# Side-chain substitutions in a minibinder for a DUF4440 protein

The target is a DUF4440 domain-containing protein from Ditylenchus destructor.

Target sequence: MPLSQKEVDCLMHGLEEEFRKAFTDRDAKAIAELYHPQATLVFTGVKCDYGREAILKTYQEFMAAAPAPFQIFPELNAEAANGEYLITRGKYTWKDDEKKHYEQVFKKGADGKYLIYHDEFTP

Starting binder sequence: EELNDIVLTEEEVEELARELAEIEEVDFFRAQLGDIERYFLFVRYRGKLATVSVEFRGGRILSLRVHADEEAYRAILRAIYRVLRRR

Folding the sequences together gives this model.
Amino acid sequence: MPLSQKEVDCLMHGLEEEFRKAFTDRDAKAIAELYHPQATLVFTGVKCDYGREAILKTYQEFMAAAPAPFQIFPELNAEAANGEYLITRGKYTWKDDEKKHYEQVFKKGADGKYLIYHDEFTP
Amino acid sequence: EELNDIVLTEEEVEELARELAEIEEVDFFRAQLGDIERYFLFVRYRGKLATVSVEFRGGRILSLRVHADEEAYRAILRAIYRVLRRR
């Protein structure tokens, strides 16, 4: 059964808050665990990380730098395949006030939890 | 990588999904994001996830993007060109 827009928005809000908390806590392991083991993280025009190990290394590098402001501004949420996937688009800021594009696709696991399967950021 | 010179129809995106599914495990779906129709093909090529995404507005392609290591990228391009050759 397809998810209603209200259900999608509620789920995405919760997933976004988990990401914000892990990022604000500077916990690279917690961030990486929000990703599917086979996820892809794309830094548009820069590089792609394939799999959770590579993603963890990237966030370890990010957290080695000084703390900086991080904000997420969601714009659109959608679902596909009767809730098997959630898709979100928006803008984020990190270190400065320049709003940059992101898009995340979440995949529902057998336990009903959504993990990030494809993540694309404009750096 | 954005492949701006390649123009696919929605039917051809579906055909691409079938082509890739013959050689690898593929998750294929469409989602509506505002006035954008977004197609995703998630291809597990030799254990790594490659991603193909296509955007349409009003039936016209806006973008085709492929994120894959070199081997998967070449396989995906070959599948795209096989689809285009059927015209």
């Amino acid at each position: 059964m397809p998810l209603s827009q209200k259900e999608v928005d509620c789920l995405m809000h919760g997933l976004e808050e988990e990401f914000r908390k892990a990022f604000t806590d500077r916990d690279a392991k917690a961030i990486a665990e929000l990703y599917h083991p086979q996820a892809t993280l794309v830094f548009t025009g820069v590089k792609c990380d394939y799999g959770r190990e590579a993603i963890l290394k990237t966030y370890q590098e990010f957290m080695a730098a000084a703390p900086a402001p991080f904000q997420i501004f969601p714009e659109l949420n959608a679902e596909a395949a009767n809730g098997e996937y959630l898709i979100t688009r928006g803008k984020y800021t990190w270190k400065d006030d320049e709003k940059k594009h992101y898009e995340q696709v979440f995949k529902k696991g057998a336990d009903g939890k959504y993990l990030i399967y494809h993540d694309e950021f404009t750096p | 990588e954005e492949l701006n010179d390649i123009v696919l129809t929605e039917e051809e995106v579906e055909e691409l999904a079938r082509e890739l599914a013959e050689i690898e495990e593929v998750d294929f779906f469409r989602a509506q994001l505002g006035d954008i129709e977004r197609y995703f093909l998630f291809v597990r090529y030799r254990g790594k996830l490659a991603t193909v995404s296509v955007e349409f507005r009003g039936g016209r392609i806006l973008s085709l993007r492929v994120h894959a290591d070199e081997e998967a990228y070449r396989a995906i391009l070959r599948a795209i060109y096989r689809v285009l050759r059927r015209r």

Every structure and every effect on binding described here comes from computation, not laboratory measurement.

## The charged patch around target Arg89 and Glu120

Round 1. What does Glu55Gln do to the starting binder, our first reference? Glu55, on the binder's third strand, forms a salt bridge with target Arg89.

Prediction: The substitution is tolerated, scoring about level with the reference, and is not kept. Gln55 hydrogen bonds to the same arginine, which suggests that a neutral polar partner can stand in for a charged one here.

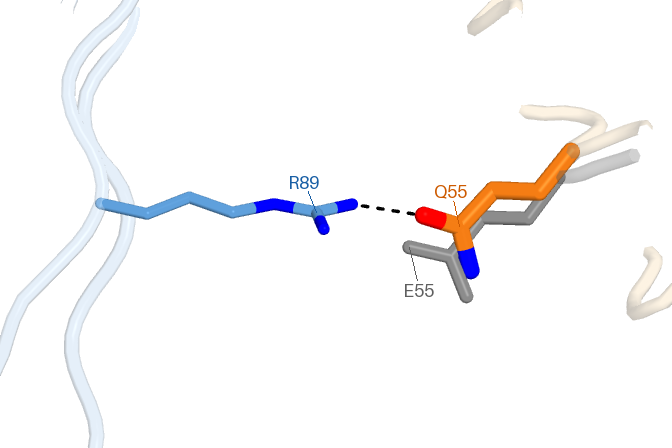
Glu55Gln beside target Arg89, with the old side chain in gray, the new one in orange and the target in blue. Only one of the repeated predictions is pictured each time, with dashes for its possible hydrogen bonds; the discussion ignores those that don't recur across predictions.

Round 2. How do Leu33Arg, Arg38Ala and Arg65His fare together? Binder Leu33 rests against target Ala78, Ile87 and Arg89. Binder Arg38 and Arg65 pair with target Glu103 and Glu120, respectively, although both lie near the positive Arg89.

Prediction: The trio scores far below the reference. Arg33 shifts to target Leu76 and Asn77, while Ala38 and His65 make no lasting contact. Losing the salt bridges and leucine's packing probably outweighs any relief from repulsion, but the individual costs cannot be separated.

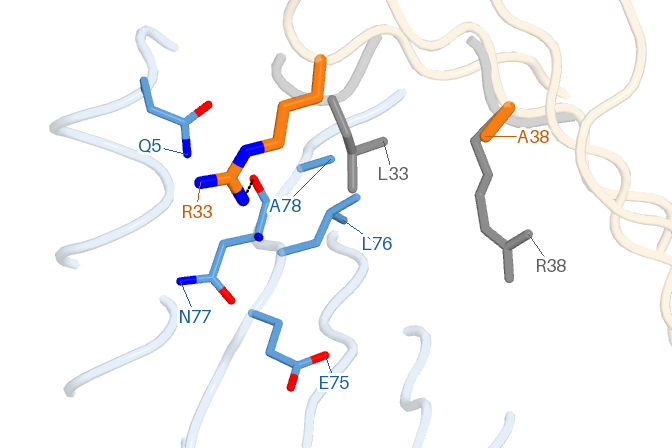
Leu33Arg and Arg38Ala near target Leu76, Asn77 and Ala78, with the old binder overlaid on the new pose.

Round 3. Does His67Phe make a difference? His67, on the binder's fourth strand, lies against target Val42 and Cys48.

Prediction: The effect is roughly neutral, so histidine stays. Phe67 keeps both neighbors and also reaches target His118 and Glu120. Touching more residues does not, by itself, mean stronger predicted binding.

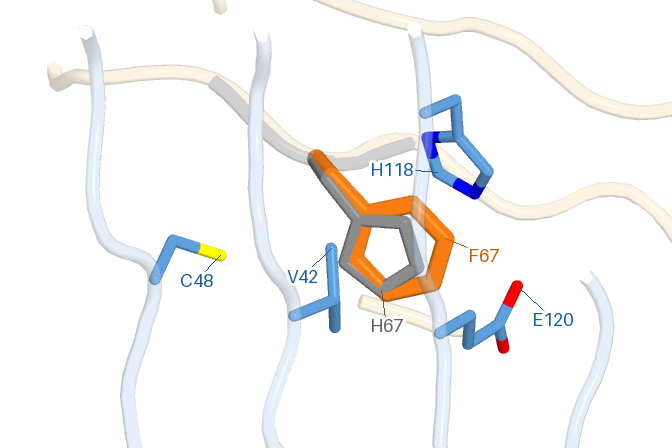
His67Phe among target Val42, Cys48, His118 and Glu120.

## The surface around target Tyr85, Ile87 and Val105

Round 4. What follows from Phe40His? Phe40 extends from the binder's second strand to meet target Val105.

Prediction: This substitution is expected to hurt. His40 contacts target His118 instead of Val105, and the binder's first strand loses interactions with target Ala78, Tyr85 and Ile87. A smaller, more polar ring seems a poorer cover for the hydrophobic valine.

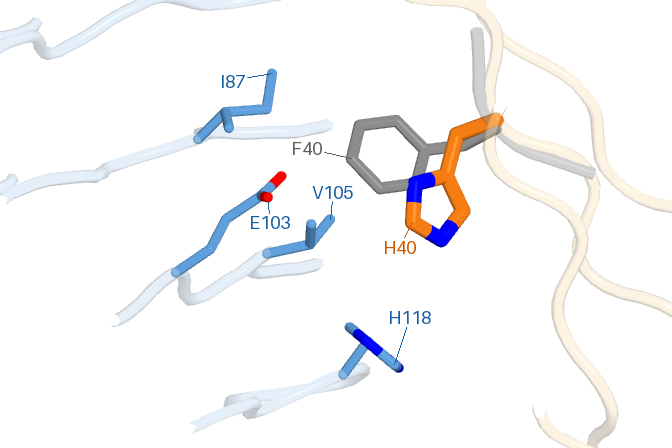
Phe40His with target Ile87, Glu103, Val105 and His118.

Round 5. What happens with Asp27Trp, Phe29Tyr and Gln32Tyr on the binder's first strand? Asp27 hydrogen bonds to target Tyr85 and pairs with Lys107, Phe29 lies across target Ala80 and Tyr85, and Gln32 only grazes target Ala78.

Prediction: The effect is strongly negative. The new tyrosines have much the same contacts as their predecessors, but Trp27 merely brushes the target. Losing aspartate's polar interactions is a plausible cause, though this round does not isolate it.

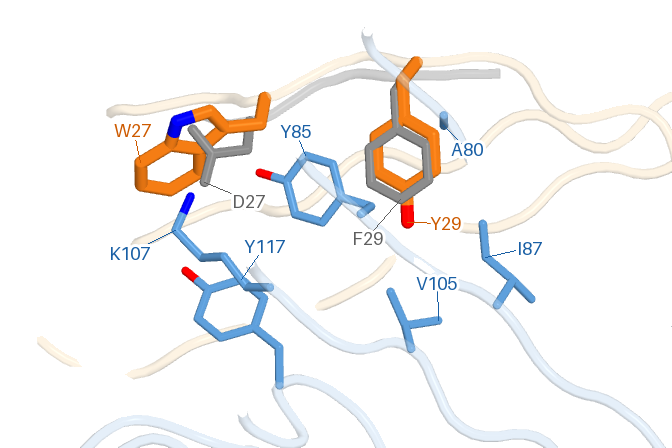
Phe29Tyr and Asp27Trp near target Ala80, Tyr85, Lys107 and Tyr117.

Round 6. What about Asp27Phe, Phe29Asp and Thr51Ile? In the reference, Asp27 engages target Tyr85 and Lys107, Phe29 covers target Ala80 and Tyr85, and third-strand Thr51 touches target His118.

Prediction: The combination is expected to diminish binding sharply. The binder cannot be placed reliably on the target, so no new contacts can explain the result. On chemical grounds, removing a charge beside a lysine and adding one over a nonpolar surface could both be costly.

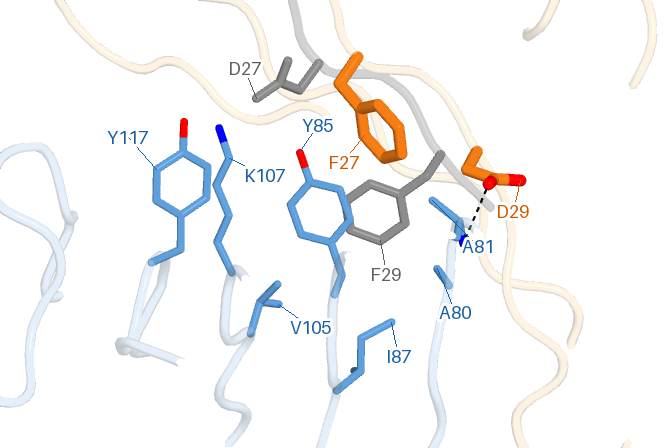
Phe29Asp and Asp27Phe with target Ala80, Tyr85, Ile87 and Lys107.

Round 7. How does the interface respond to Ala31Trp? The methyl group of Ala31, on the binder's first strand, sits against target Ile87.

Prediction: The variant scores below the reference. Trp31 spreads over target Leu76, Ile87 and Arg89, while binder Leu33 loses touch with target Ala78. The bulky ring may disturb its neighbors, although the contacts alone do not settle the cause.

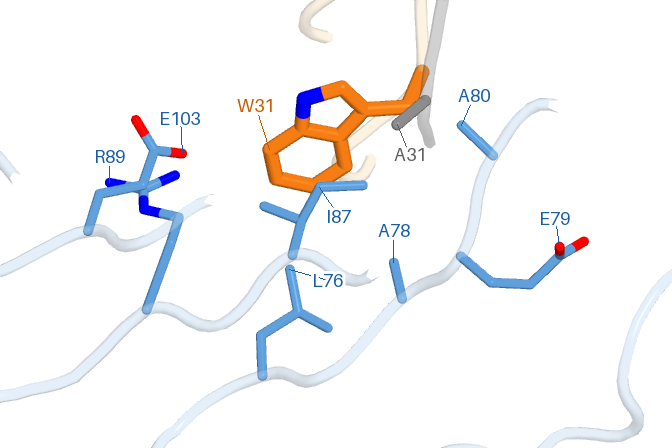
Ala31Trp near target Leu76, Ala78, Ile87 and Arg89.

Round 8. What is the effect of Phe40Tyr? The reference is still the starting binder, whose Phe40 ring meets target Val105.

Prediction: The substitution is advantageous, and this design becomes the reference. Tyr40 retains the valine contact and adds a hydrogen bond to target Glu103. The hydroxyl probably accounts for the gain, letting one side chain serve both a nonpolar and a charged neighbor, even though some packing elsewhere is lost.

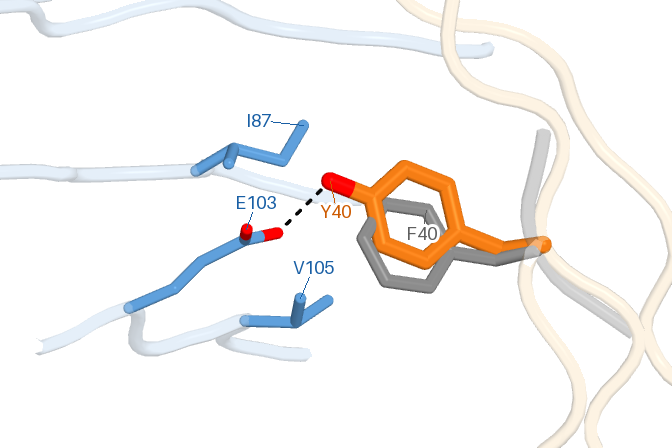
Phe40Tyr beside target Ile87, Glu103 and Val105.

Round 9. Where does Phe29Asn leave the design? Binder Phe29 lies over target Ala80 and Tyr85.

Prediction: It scores far below the reference. Asn29 still touches Tyr85 but no longer reaches Ala80. Because the substitution comes alone, it gives good reason to infer that this site favors a large hydrophobic side chain over a short polar one.

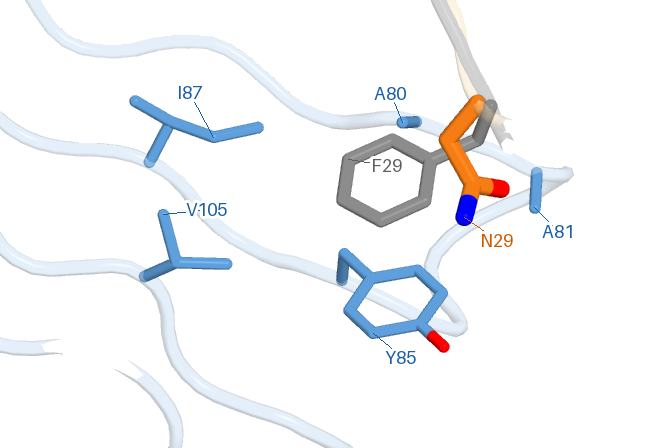
Phe29Asn near target Ala80, Tyr85 and Ile87.

## Target Glu103 and its surroundings

Round 10. What does Tyr40Ile do? Binder Tyr40 contacts target Val105 and donates a hydrogen bond to target Glu103.

Prediction: The substitution is severely damaging. Ile40 hardly reaches either residue, and hydrogen bonds from binder Thr51 to target His118 and from binder Asp69 to target Tyr50 disappear. Hydrophobicity alone appears insufficient: alongside the phenylalanine and histidine results, this points to a preference for a six-membered aromatic ring.

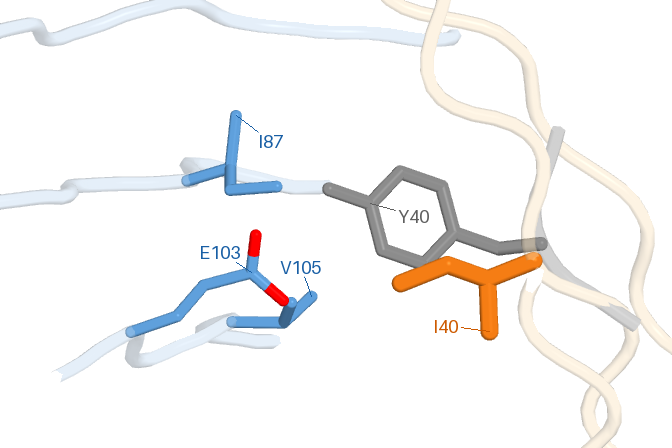
Tyr40Ile with target Ile87, Glu103 and Val105.

Round 11. How do Tyr40Arg, Leu49Phe and His67Tyr combine? Tyr40 spans target Glu103 and Val105. Third-strand Leu49 touches target Thr40 and Tyr117, with a backbone hydrogen bond to the threonine. His67 now contacts target Val42 and hydrogen bonds to Glu120.

Prediction: Together they are expected to hurt badly. Arg40 pairs with target Glu103 and engages His118 but leaves Val105. Phe49 moves toward target Gln38, Tyr50 and Gly51, losing the backbone bond, while Tyr67 adds contacts with target Cys48 and His118. The losses at binder positions 40 and 49 are likely suspects, though neither is tested separately.

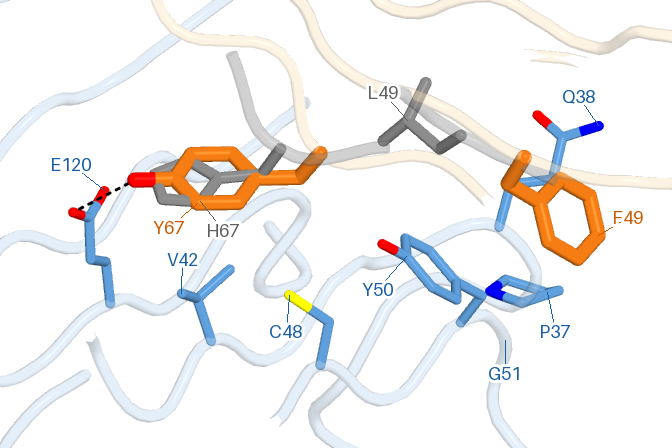
His67Tyr and Leu49Phe near target Gln38, Val42, Tyr50 and Glu120.

Round 12. What comes of Arg38Ser, Tyr40Val and Phe42Met along the binder's second strand? Arg38 and Tyr40 both engage target Glu103, Tyr40 also covers Val105, and Phe42 nestles against target Val105, Tyr117 and His118.

Prediction: The effect is large and negative. Met42 keeps those neighbors, but Ser38 only skims target Arg89 and Val40 has no stable partner. The shorter side chains both abandon Glu103, which may explain much of the drop.

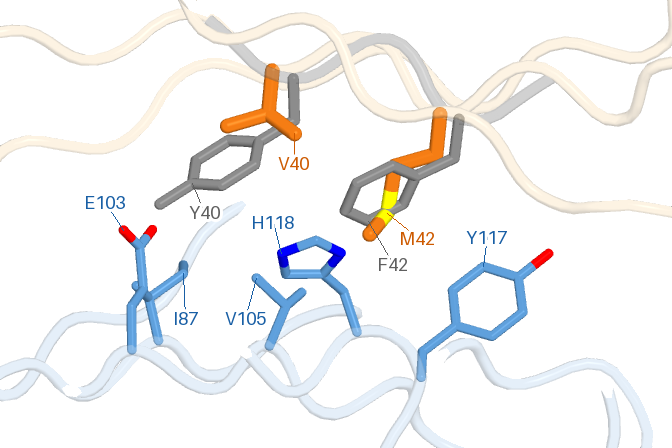
Phe42Met and Tyr40Val with target Glu103, Val105, Tyr117 and His118.

## Target Tyr50 and His118

Round 13. How does the binder fare with Arg38Lys, Ala50His and His67Tyr? Arg38 pairs with target Glu103, third-strand Ala50 has no consistent contact, and His67 meets target Val42 and Glu120.

Prediction: The set is expected to boost binding, and all three substitutions join Tyr40 in the new reference. Lys38 preserves the salt bridge, and binder His50 settles against target Tyr50. Tyr67 maintains the hydrogen bond to Glu120 while reaching target His118, although binder Arg65 loses its pairing with Glu120. Added ring packing may drive the gain, but no single substitution can claim it.

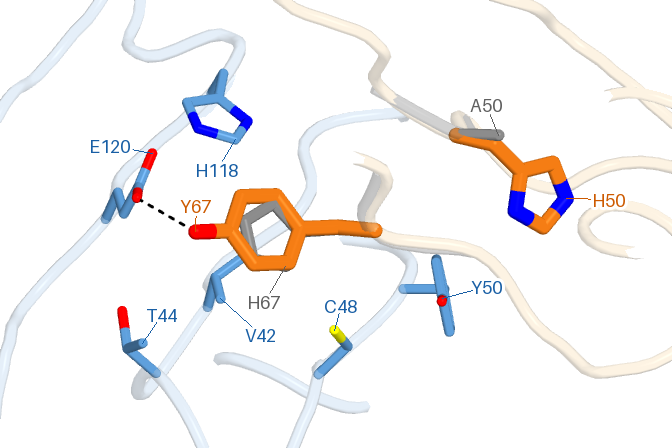
His67Tyr and Ala50His near target Val42, Tyr50, His118 and Glu120.

Round 14. Does Thr51Val matter? Binder Thr51 leans on target His118.

Prediction: The variant scores about the same, and threonine remains. Val51, similar in shape, makes the same contact, suggesting that the hydroxyl is dispensable in this design. The salt bridge between binder Arg65 and target Glu120 returns without an evident benefit.

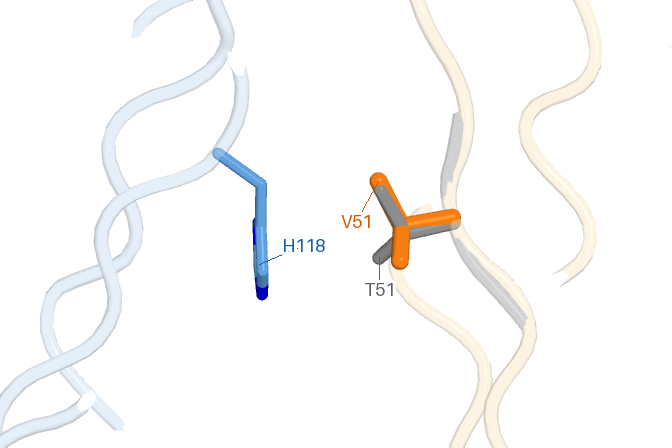
Thr51Val beside target His118.

## The flanks at target Leu76 and Lys107

Round 15. What results from Leu33Met, Gly34Lys and Glu55Trp? Leu33 now contacts target Leu76, Ile87 and Arg89. Gly34, in the adjoining loop, brushes Leu76, and Glu55 pairs with Arg89.

Prediction: The combination scores far below the reference. Met33 and Lys34 touch only Leu76, and Trp55 finds no regular partner. Weaker engagement of Ile87 and Arg89 is a reasonable explanation, with the blame unresolved among the three substitutions.

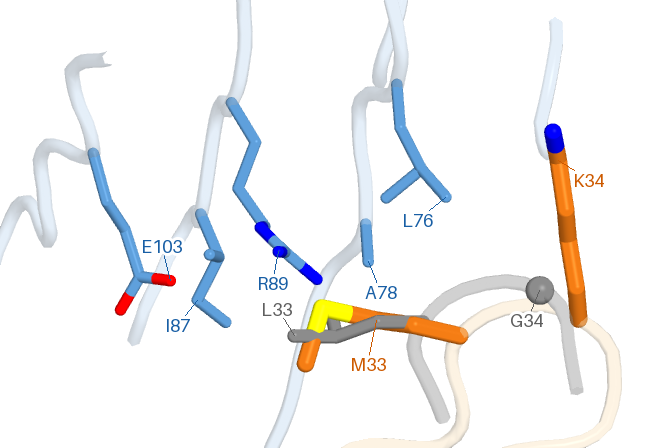
Leu33Met and Gly34Lys near target Leu76, Ile87 and Arg89.

Round 16. What does Asp27Glu change? Binder Asp27 now hydrogen bonds to target Tyr85 and Tyr117 and forms a salt bridge with Lys107.

Prediction: The substitution is tolerated without a clear gain, so the reference stands. Glu27 preserves these interactions and also rests against Tyr117. The carboxylate seems to matter more than the length of the side chain carrying it.

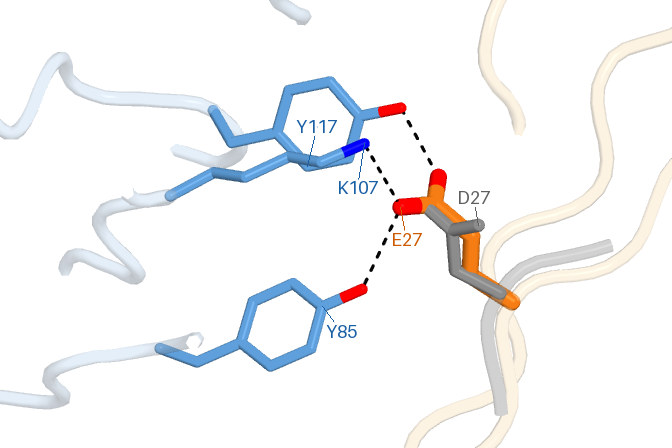
Asp27Glu with target Tyr85, Lys107 and Tyr117.

## What this target wants from a binder

The best design comes from round 13 and carries Arg38Lys, Phe40Tyr, Ala50His and His67Tyr. It scores far above the starting binder, and its interface is predicted with confidence.

Final binder sequence: EELNDIVLTEEEVEELARELAEIEEVDFFRAQLGDIEKYYLFVRYRGKLHTVSVEFRGGRILSLRVYADEEAYRAILRAIYRVLRRR

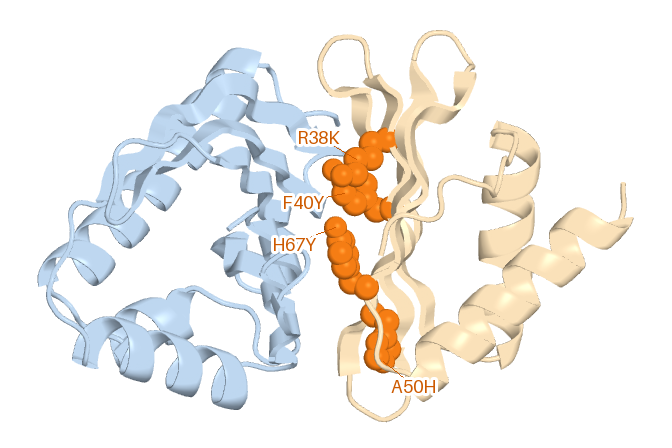
The whole final complex, with the target in pale blue, the binder in pale orange and side chains that differ from the start as orange spheres.

The predictions favor binder strands that lay hydrophobic side chains across the target's strands. The clearest preferences are tyrosine at binder position 40, serving target Val105 and Glu103, and phenylalanine at 29, covering target Ala80 and Tyr85. Binder Leu33, Phe42 and Leu49 extend this surface, though they are only ever replaced in combinations. Backbone hydrogen bonds link binder Leu49 and Asp69 to target Thr40 and Tyr50.

Around that center, the favored binder has an acid at 27 for target Lys107, a positive residue at 38 for target Glu103, and glutamate or glutamine at 55 for target Arg89. Its His50 and Tyr67 are favored as a set with Lys38, and either threonine or valine suits position 51.

The predictions argue against a short polar residue at binder position 29, tryptophan at 31, and histidine or isoleucine at 40. They also disfavor combinations that strip partners from the target's charged residues. Extra contacts look most useful when the existing packing and polar pairs largely survive.